Design review of a nanobody against a PIN family protein

The target was a putative PIN family toxin component of a toxin-antitoxin system from the PVC group of bacteria. The site was a mostly helical surface, with hydrophobic patches among charged side chains and short stretches of loop.

Target sequence: MRLVVDTNLIVSGLIWGGTPFQLLTRIECGQDILFVSRDMLLELQNVLNYPKIASVLARRHVSWDDLVRWAIEKSTLIVPKPLPNTVISEDPSDDKFLACAKACCADFLVSGDRHLLKLRVWERIPIVSASDYIKFKI

Starting nanobody: QVQLQESGGGLVQAGGSLRLSCAASGTTDNIYFRGWYRQAPGKERELVAGINIFGGLAYADSVKSRFTISRDNAKNTVYLQMNSLKPEDTAVYYCAAFGFSGDRSSYWGQGTQVTVSS

Backbone model:
Amino acid sequence: MRLVVDTNLIVSGLIWGGTPFQLLTRIECGQDILFVSRDMLLELQNVLNYPKIASVLARRHVSWDDLVRWAIEKSTLIVPKPLPNTVISEDPSDDKFLACAKACCADFLVSGDRHLLKLRVWERIPIVSASDYIKFKI
Amino acid sequence: QVQLQESGGGLVQAGGSLRLSCAASGTTDNIYFRGWYRQAPGKERELVAGINIFGGLAYADSVKSRFTISRDNAKNTVYLQMNSLKPEDTAVYYCAAFGFSGDRSSYWGQGTQVTVSS
Repeated sequence: MRLVVDTNLIVSGLIWGGTPFQLLTRIECGQDILFVSRDMLLELQNVLNYPKIASVLARRHVSWDDLVRWAIEKSTLIVPKPLPNTVISEDPSDDKFLACAKACCADFLVSGDRHLLKLRVWERIPIVSASDYIKFKI
Repeated sequence: QVQLQESGGGLVQAGGSLRLSCAASGTTDNIYFRGWYRQAPGKERELVAGINIFGGLAYADSVKSRFTISRDNAKNTVYLQMNSLKPEDTAVYYCAAFGFSGDRSSYWGQGTQVTVSS
């Protein structure tokens, strides 16, 4: 499947485990194709530098750069066109996932964000939780 | 470079237990993931259990509560304890290790057969 995954799910899968981790292993094995944009990679870098997350990385001698490089190597980079209007008024920064999903003709946008999930489908792209996506594929 | 060696597979009756071992040789400093996958004939390879360098765990829903992944850093070995085995657990089990980045980022064992008879 062609996937766009929100940044917090990627971080959760790389660090904390659970269903987001299971999703990332599908990408690692080539069972799903991850698409990212430059804005998504910049957000990933910013989130990995939050004090709580940075301290977890430091205890294992992992740099945020290692994880951003992982995302670059395991994904296909897309250059999306800006959306003409804000879609997620409650958090306009989430529009970057919609723009990427449209540009790559994603099969799914996988997110834990309430504002994205409440759309259910946007421009024919389903928006699903990680757990619902994994149940669909298994 | 990392090399993985599985052991502990075999034939067992339903309800029984097996413990798989995956010893790694070479440098694992770049490895963020260690785990077990399985593949039954005609099916995709699926995650069974995984552990990351931060201690994060993942289990397939079908094995949750029955299987336990653990690691022994001194022996550079990851274990899969498989309890209450079912015929549906019959598959080739592969040990896997994934690195962050570089020339080689994924390593796989040759696989060990687990067969659960009724």

Residues were numbered sequentially along each chain, not by an antibody scheme. Every structure, and every gain, loss or tie, was a computed estimate rather than a measurement.

In the starting nanobody, CDR2 placed Phe54 among the target's Leu14, Ile15, Val56, Leu57, Arg60 and Val62. CDR3 set Phe100 against the target's Val62, Asp66 and Leu67, while CDR1 reached target residues Phe21, Thr25, Glu28 and Trp70. The framework also took part, including a salt bridge from Glu44 to the target's Arg26.

Trial 1 gave the nanobody arginine in place of Tyr32, isoleucine in place of Phe54 and proline in place of Gly102, one substitution in each CDR. It ranked far worse. Tyr32 had hydrogen-bonded to the target's Glu28 and Trp70, and Phe54 had covered a broad hydrophobic patch. Losing both rings may have been costly, but the variant could not be placed reliably, leaving its contacts unknown.

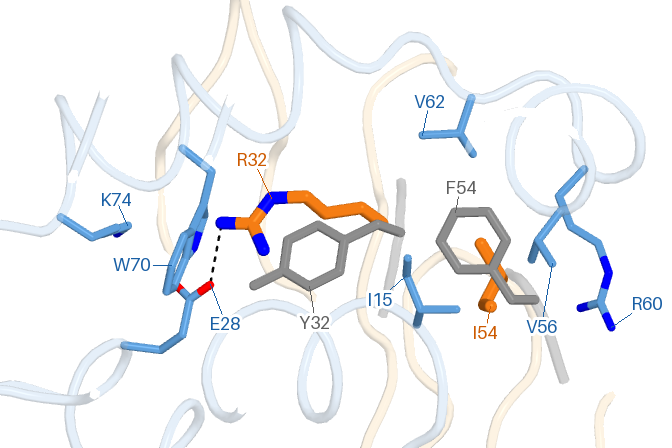
Isoleucine in place of Phe54 and arginine in place of Tyr32, with old side chains gray, new ones orange, and target residues including Ile15, Glu28 and Trp70 blue. In every panel, a dashed line is a polar contact in that particular model; the text counts only contacts that most of the models share.

Trial 2 put methionine in place of Arg34 in CDR1, with serine in place of Asp103 and lysine in place of Arg104 in CDR3. The predicted effect was neutral, and the starting design was kept. None of these positions touched the target consistently before or after, which probably explained the tie, although the binder's Tyr59 gained a backbone hydrogen bond to the target's Gln22.

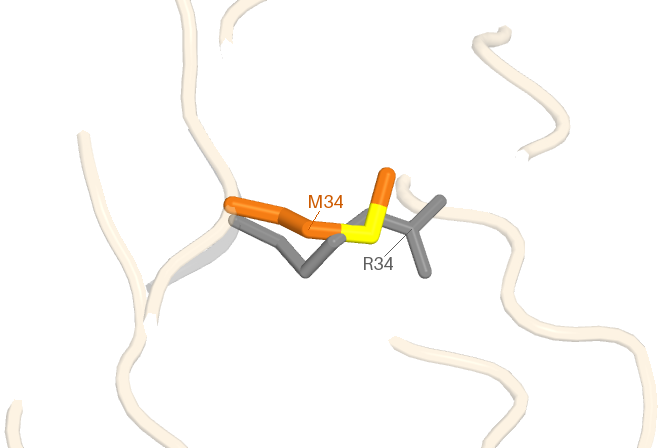
Methionine in place of Arg34, with no target residue near enough to draw.

Trial 3 gave CDR3 valine in place of Phe100 and tryptophan in place of Ser105, and predicted affinity fell. The shorter valine still met the target's Asp66 but no longer reached Val62 or Leu67. Tryptophan added packing against the target's Trp70, Glu73 and Lys74, while the binder's Asn52 lost its hydrogen bond to the backbone of target Leu14. The added packing apparently did not offset the losses.

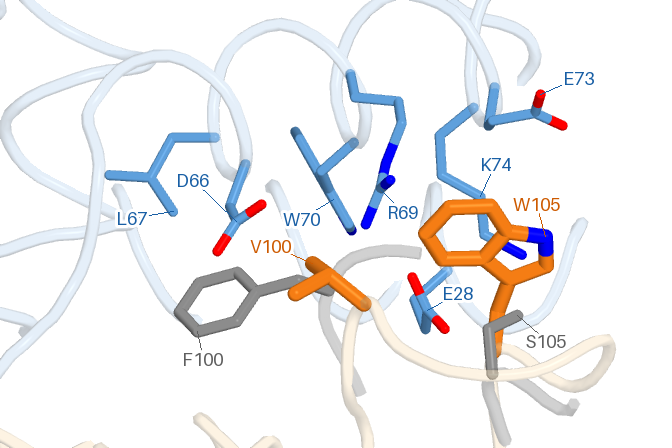
Valine in place of Phe100 and tryptophan in place of Ser105, near target Asp66, Leu67, Trp70 and Lys74.

Trial 4 introduced aspartate in place of Gly55 in CDR2 and histidine in place of Phe98 in CDR3. It ranked better and became the best design so far. Where glycine had made no lasting contact, aspartate formed a salt bridge with the target's Arg60. Histidine rested against the target's Glu28 as phenylalanine had, and the backbone bond from binder Tyr59 to target Gln22 appeared again. The salt bridge was the likeliest contributor, especially as Arg60 had lain near the binder's like-charged Arg71, but neither substitution was tested alone.

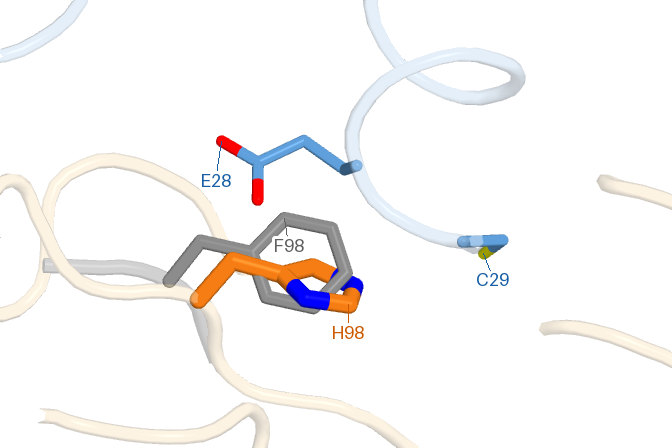
Histidine in place of Phe98, beside target Glu28 and Cys29.

Trial 5 combined tyrosine in place of Phe33 in CDR1, leucine in place of Phe54 and aspartate in place of Gly102. Together they were predicted to diminish binding greatly. Tyrosine kept the contacts with the target's Phe21, Thr25 and Glu28, and aspartate found no steady partner. Leucine held the target's Ile15, Val56 and Arg60 but lost Leu14, Leu57 and Val62, suggesting that this patch needed the breadth of a ring as well as hydrophobicity.

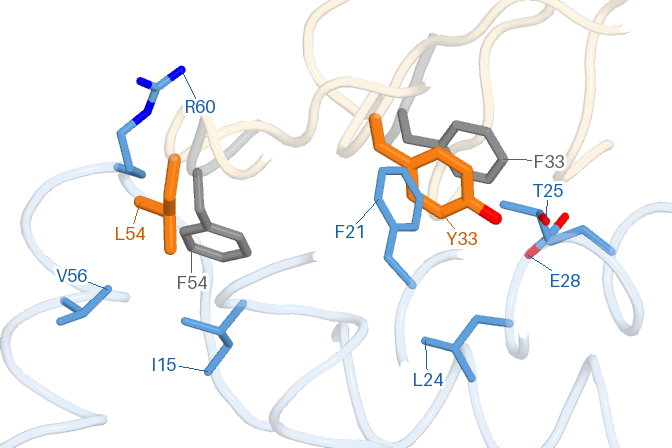
Leucine in place of Phe54 and tyrosine in place of Phe33, with target Ile15, Phe21, Val56 and Arg60.

Trial 6 used histidine in place of Tyr32, threonine in place of Ile53 in CDR2 and threonine in place of Ser105. Predicted affinity rose, and all three were carried forward. In the preceding best design, Tyr32 had leaned on the target's Leu14, whereas histidine lay against its Trp70. Position 53 exchanged packing on target Val62 for a backbone hydrogen bond to Arg60, one the starting design had also made. Thr105 hydrogen-bonded to the target's Lys74, where serine had lacked a stable contact. Either polar contact could have contributed.

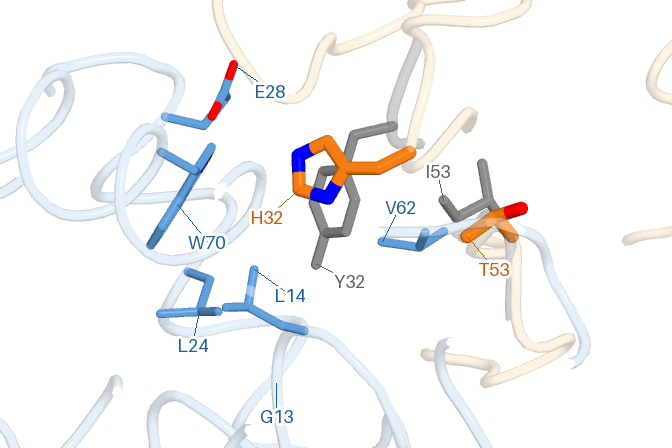
Histidine in place of Tyr32 and threonine in place of Ile53, near target Leu14, Val62 and Trp70.

Trial 7 altered CDR2 with arginine in place of Phe54, serine in place of Gly56 and phenylalanine in place of Tyr59. The predicted effect was strongly negative, and no dependable model of the complex emerged. Arginine would have brought a positive charge into a hydrophobic patch beside the target's Arg60. Serine may also have been crowded where glycine had skimmed the target's Ile15, Trp16, Gly17 and Phe21.

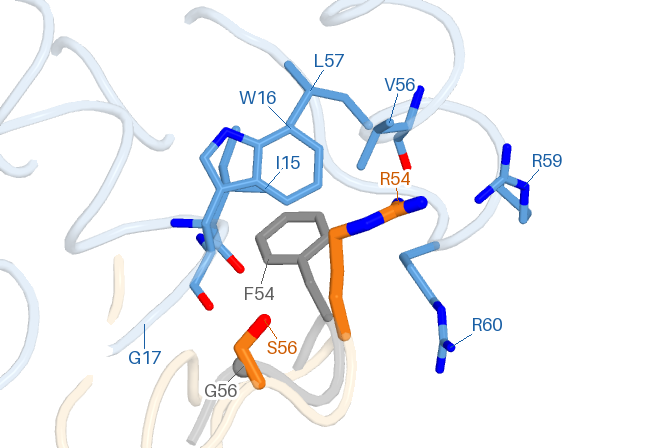
Arginine in place of Phe54 and serine in place of Gly56, laid onto the earlier design's pose near target Ile15, Trp16 and Arg60.

Trial 8, with tryptophan in place of both Phe54 and Tyr59 and isoleucine in place of Gly99 in CDR3, ranked far worse. Its position on the target was uncertain. All three substitutions added bulk, so crowding was plausible, whether in the space Phe54 had filled or where Gly99 had grazed the target's Trp70.

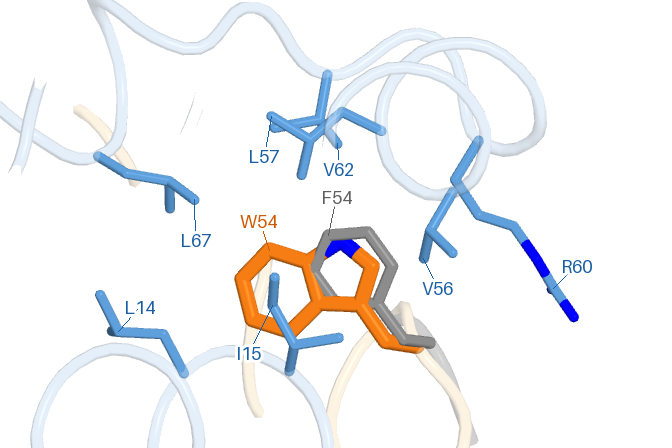
Tryptophan in place of Phe54, laid onto the earlier design's pose among target Leu14, Ile15, Leu57 and Val62.

Trial 9 put leucine in place of Phe33, glycine in place of Phe100 and threonine in place of neighbouring Ser101. Predicted affinity fell sharply. Leucine kept the contacts with the target's Phe21 and Glu28, but glycine gave up the packing on Val62, Asp66 and Leu67. Threonine touched the target's Arg69 without serine's hydrogen bond. Removing the side chain at 100 seemed the main cost, despite a new contact between binder Ala58 and target Gly18.

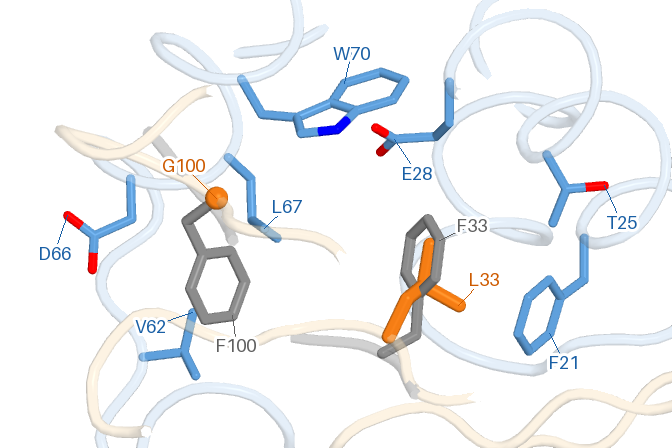
Glycine in place of Phe100 and leucine in place of Phe33, with target Phe21, Glu28, Asp66 and Leu67.

Trial 10 paired serine in place of Thr53 with glycine in place of Asp55, a combination expected to hurt binding badly. Both the backbone hydrogen bond and the salt bridge to the target's Arg60 disappeared, as did a hydrogen bond from binder Ser106 to target Glu28. Like trial 4, this pointed to the value of engaging Arg60.

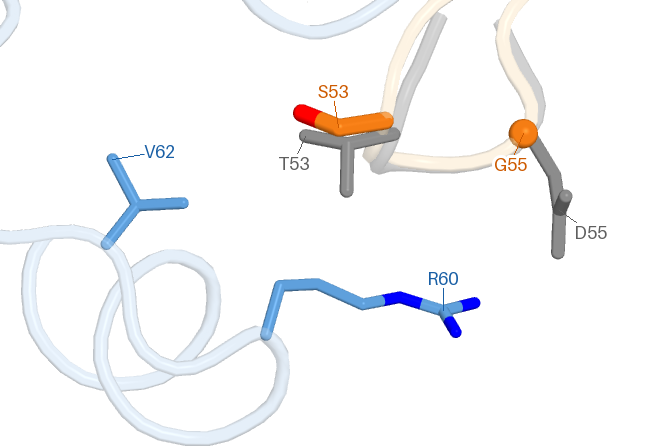
Serine in place of Thr53 and glycine in place of Asp55, beside target Arg60 and Val62.

Trial 11 brought proline in place of Ile51 and glutamate in place of Asp55 in CDR2, plus lysine in place of Ser106 in CDR3. It ranked far worse and yielded no trustworthy pose. Ile51 had only brushed the target's Phe21, but proline could have distorted the loop. Glutamate lengthened the acid that had paired with target Arg60, and lysine replaced the hydroxyl-bearing residue that had bonded to target Glu28. The cause remained unresolved.

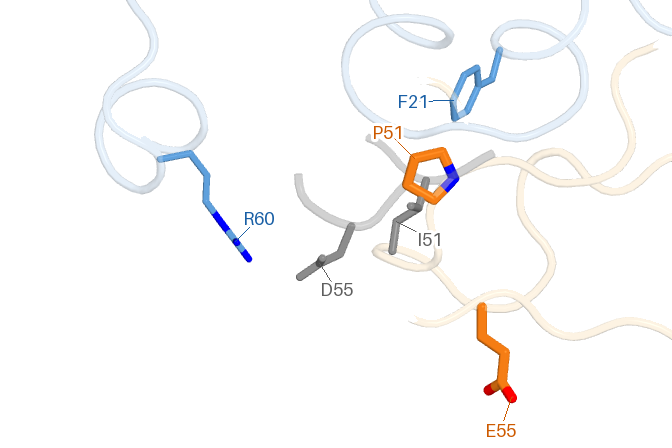
Glutamate in place of Asp55 and proline in place of Ile51, laid onto the earlier design's pose with target Phe21 and Arg60.

Trial 12 tried serine in place of Phe33 and valine in place of Ser101. Predicted affinity was about unchanged, and the trial 6 design remained the best so far. Serine kept contact with the target's Phe21 but not Glu28, and valine packed against its Arg69 without a hydrogen bond. The binder also lost His32's packing on target Trp70 and Ser106's bond to target Glu28. These interactions were apparently dispensable, or their loss was offset.

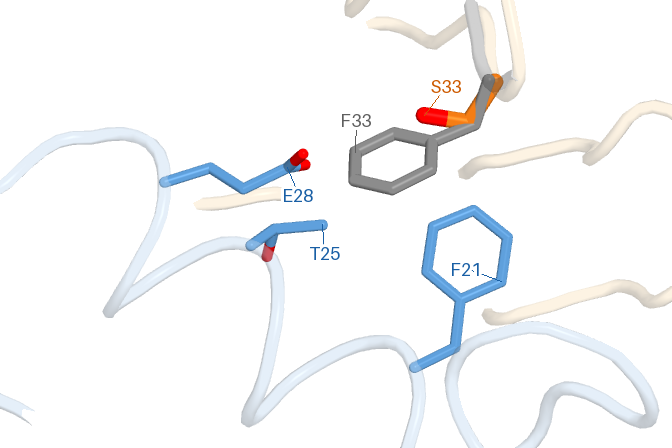
Serine in place of Phe33, near target Phe21, Thr25 and Glu28.

Trial 13 set leucine in place of Phe33 and asparagine in place of Gly102, and the predicted effect was negative. Leucine touched only Phe21 on the target, binder Ser106 lost its bond to target Glu28, and asparagine found no partner where glycine had grazed target Glu73. Trial 12 had tolerated similar losses, so the contacts did not explain the drop. CDR3 may have needed glycine's backbone freedom at 102.

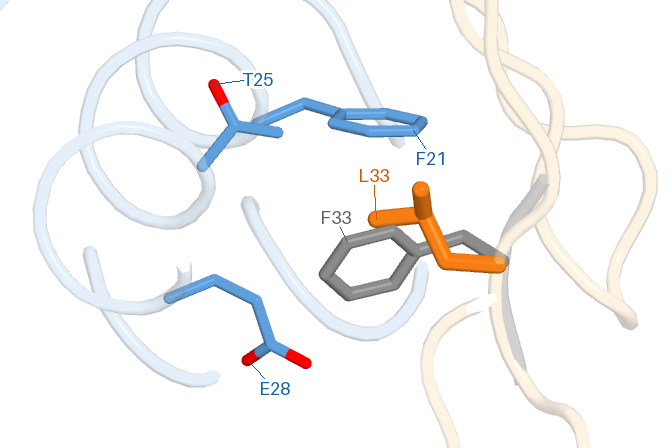
Leucine in place of Phe33, near target Phe21, Thr25 and Glu28.

Trial 14 joined threonine in place of Phe33, leucine in place of Phe100 and valine in place of Ser101. The set was predicted to boost binding and became the best design so far. Leucine traded the target's Val62 for Trp70 while keeping Asp66 and Leu67. Valine lost the hydrogen bond to target Arg69 but packed on both it and Asp66, and threonine retained only target Phe21. The binder's His32 left target Trp70 to bond with the backbone of Leu14, while binder Phe54 lost contact with that leucine and His98 lost a hydrogen bond to target Glu28. Since Val101 had also featured in the neutral trial 12, Leu100 or Thr33 probably made the difference.

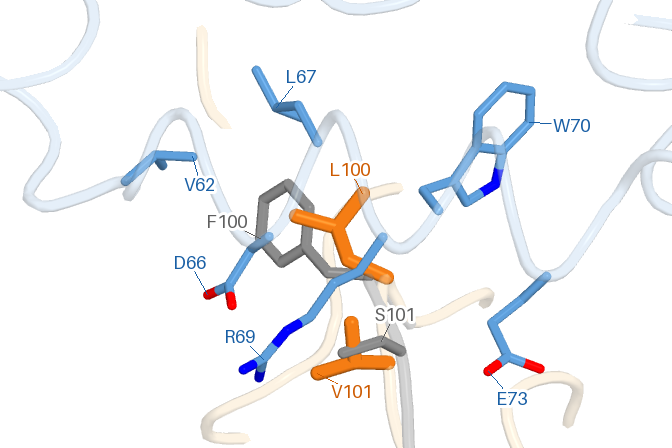
Leucine in place of Phe100 and valine in place of Ser101, against target Asp66, Leu67, Arg69 and Trp70.

Trial 15 put proline in place of Asp55 and glycine in place of Leu100. Predicted affinity fell steeply. The salt bridge to the target's Arg60 and the packing on its Asp66, Leu67 and Trp70 were gone, and the binder's His32, Asn52 and Thr53 each lost a hydrogen bond. Contacts gained elsewhere, including a bond from binder Thr33 to target Glu28, apparently could not compensate.

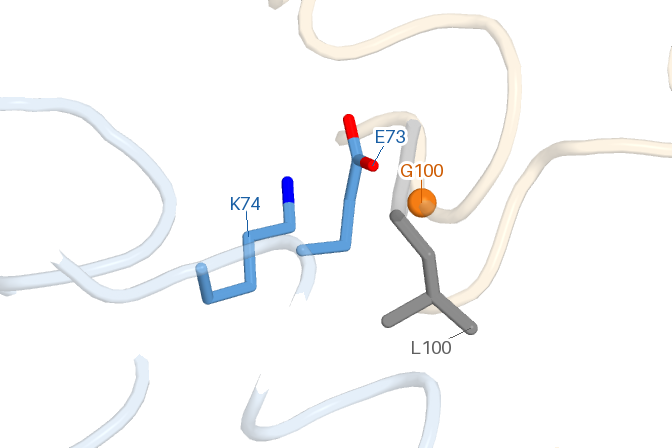
Glycine in place of Leu100 near target Glu73 and Lys74, with the old binder laid onto the new pose.

Trial 16 used isoleucine in place of both His32 and Phe54, with proline in place of Thr105. It ranked far worse, and the complex could not be modelled with confidence. The replaced residues had supplied the central hydrophobic packing and hydrogen bonds to the target's Leu14 backbone and Lys74. Any of these losses could have mattered, though every trial that replaced Phe54 had fared very poorly.

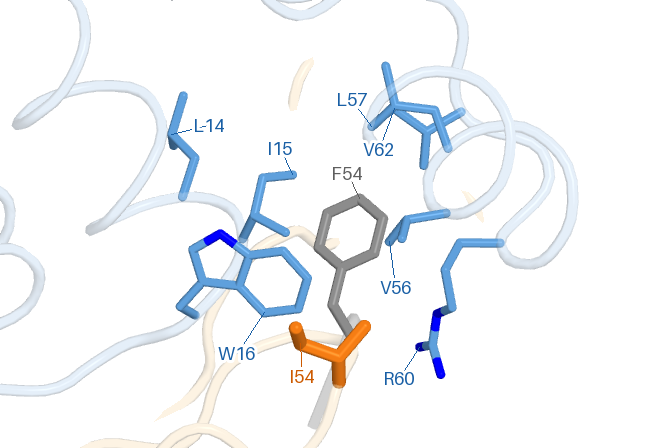
Isoleucine in place of Phe54, with target Ile15, Val56, Leu57, Arg60 and Val62.

Trial 17 introduced tyrosine in place of Asn52 and asparagine in place of Tyr59 in CDR2, with serine in place of Thr105. The predicted effect was large and negative, with no reliable placement on the target. Asn52 had hydrogen-bonded to the target backbone at Leu14 and Ile15 while lying against Phe21, an arrangement a bulky tyrosine was unlikely to reproduce. Serine at 105 had been compatible with earlier poses, which cast more suspicion on the CDR2 substitutions.

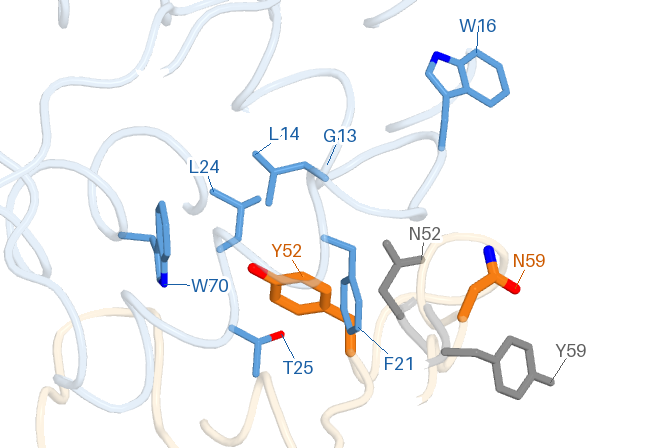
Tyrosine in place of Asn52 and asparagine in place of Tyr59, with target Leu14, Trp16 and Phe21.

The best design overall came from trial 14 and ranked far better than the start, with a confidently predicted interface. It carried His32, Thr33, Thr53, Asp55, His98, Leu100, Val101 and Thr105, collected in trials 4, 6 and 14.

Final nanobody: QVQLQESGGGLVQAGGSLRLSCAASGTTDNIHTRGWYRQAPGKERELVAGINTFDGLAYADSVKSRFTISRDNAKNTVYLQMNSLKPEDTAVYYCAAHGLVGDRTSYWGQGTQVTVSS

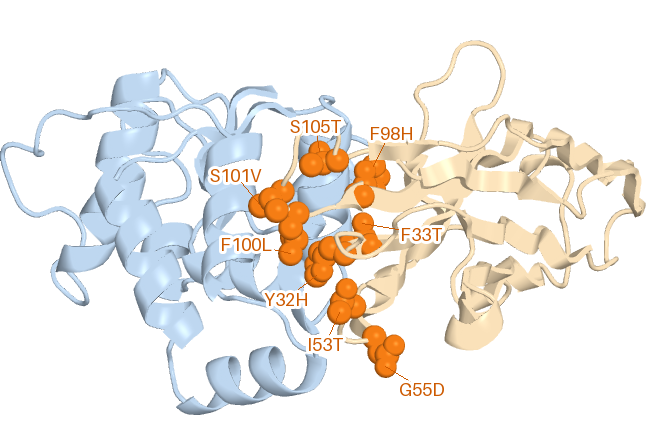
The whole final complex, with the target pale blue, the binder pale orange and side chains that differ from the start as orange spheres.

The predictions favored a binder anchored through CDR2, although substitutions always came in groups and each position's role was inferred. The preferred loop had phenylalanine at 54 for the target's patch of Ile15, Val56, Leu57 and Val62, aspartate at 55 for its Arg60, and a compact asparagine at 52 for its backbone at Leu14 and Ile15. In CDR3 they favored a sizeable hydrophobic side chain at 100, leucine or phenylalanine, against the target's Asp66 and Leu67, with threonine at 105 bonding to its Lys74. Binder position 33 needed no aromatic ring, and 101 needed no hydrogen bond. The framework contacts through Tyr37, Glu44, Arg45, Leu47 and Trp108 remained part of the interface but were never varied. The changes to avoid, by these predictions, were replacing Phe54 or Asp55 even with close relatives, shrinking position 100 to valine or glycine and, less certainly, enlarging Asn52, replacing Gly102 or adding proline to the binding loops.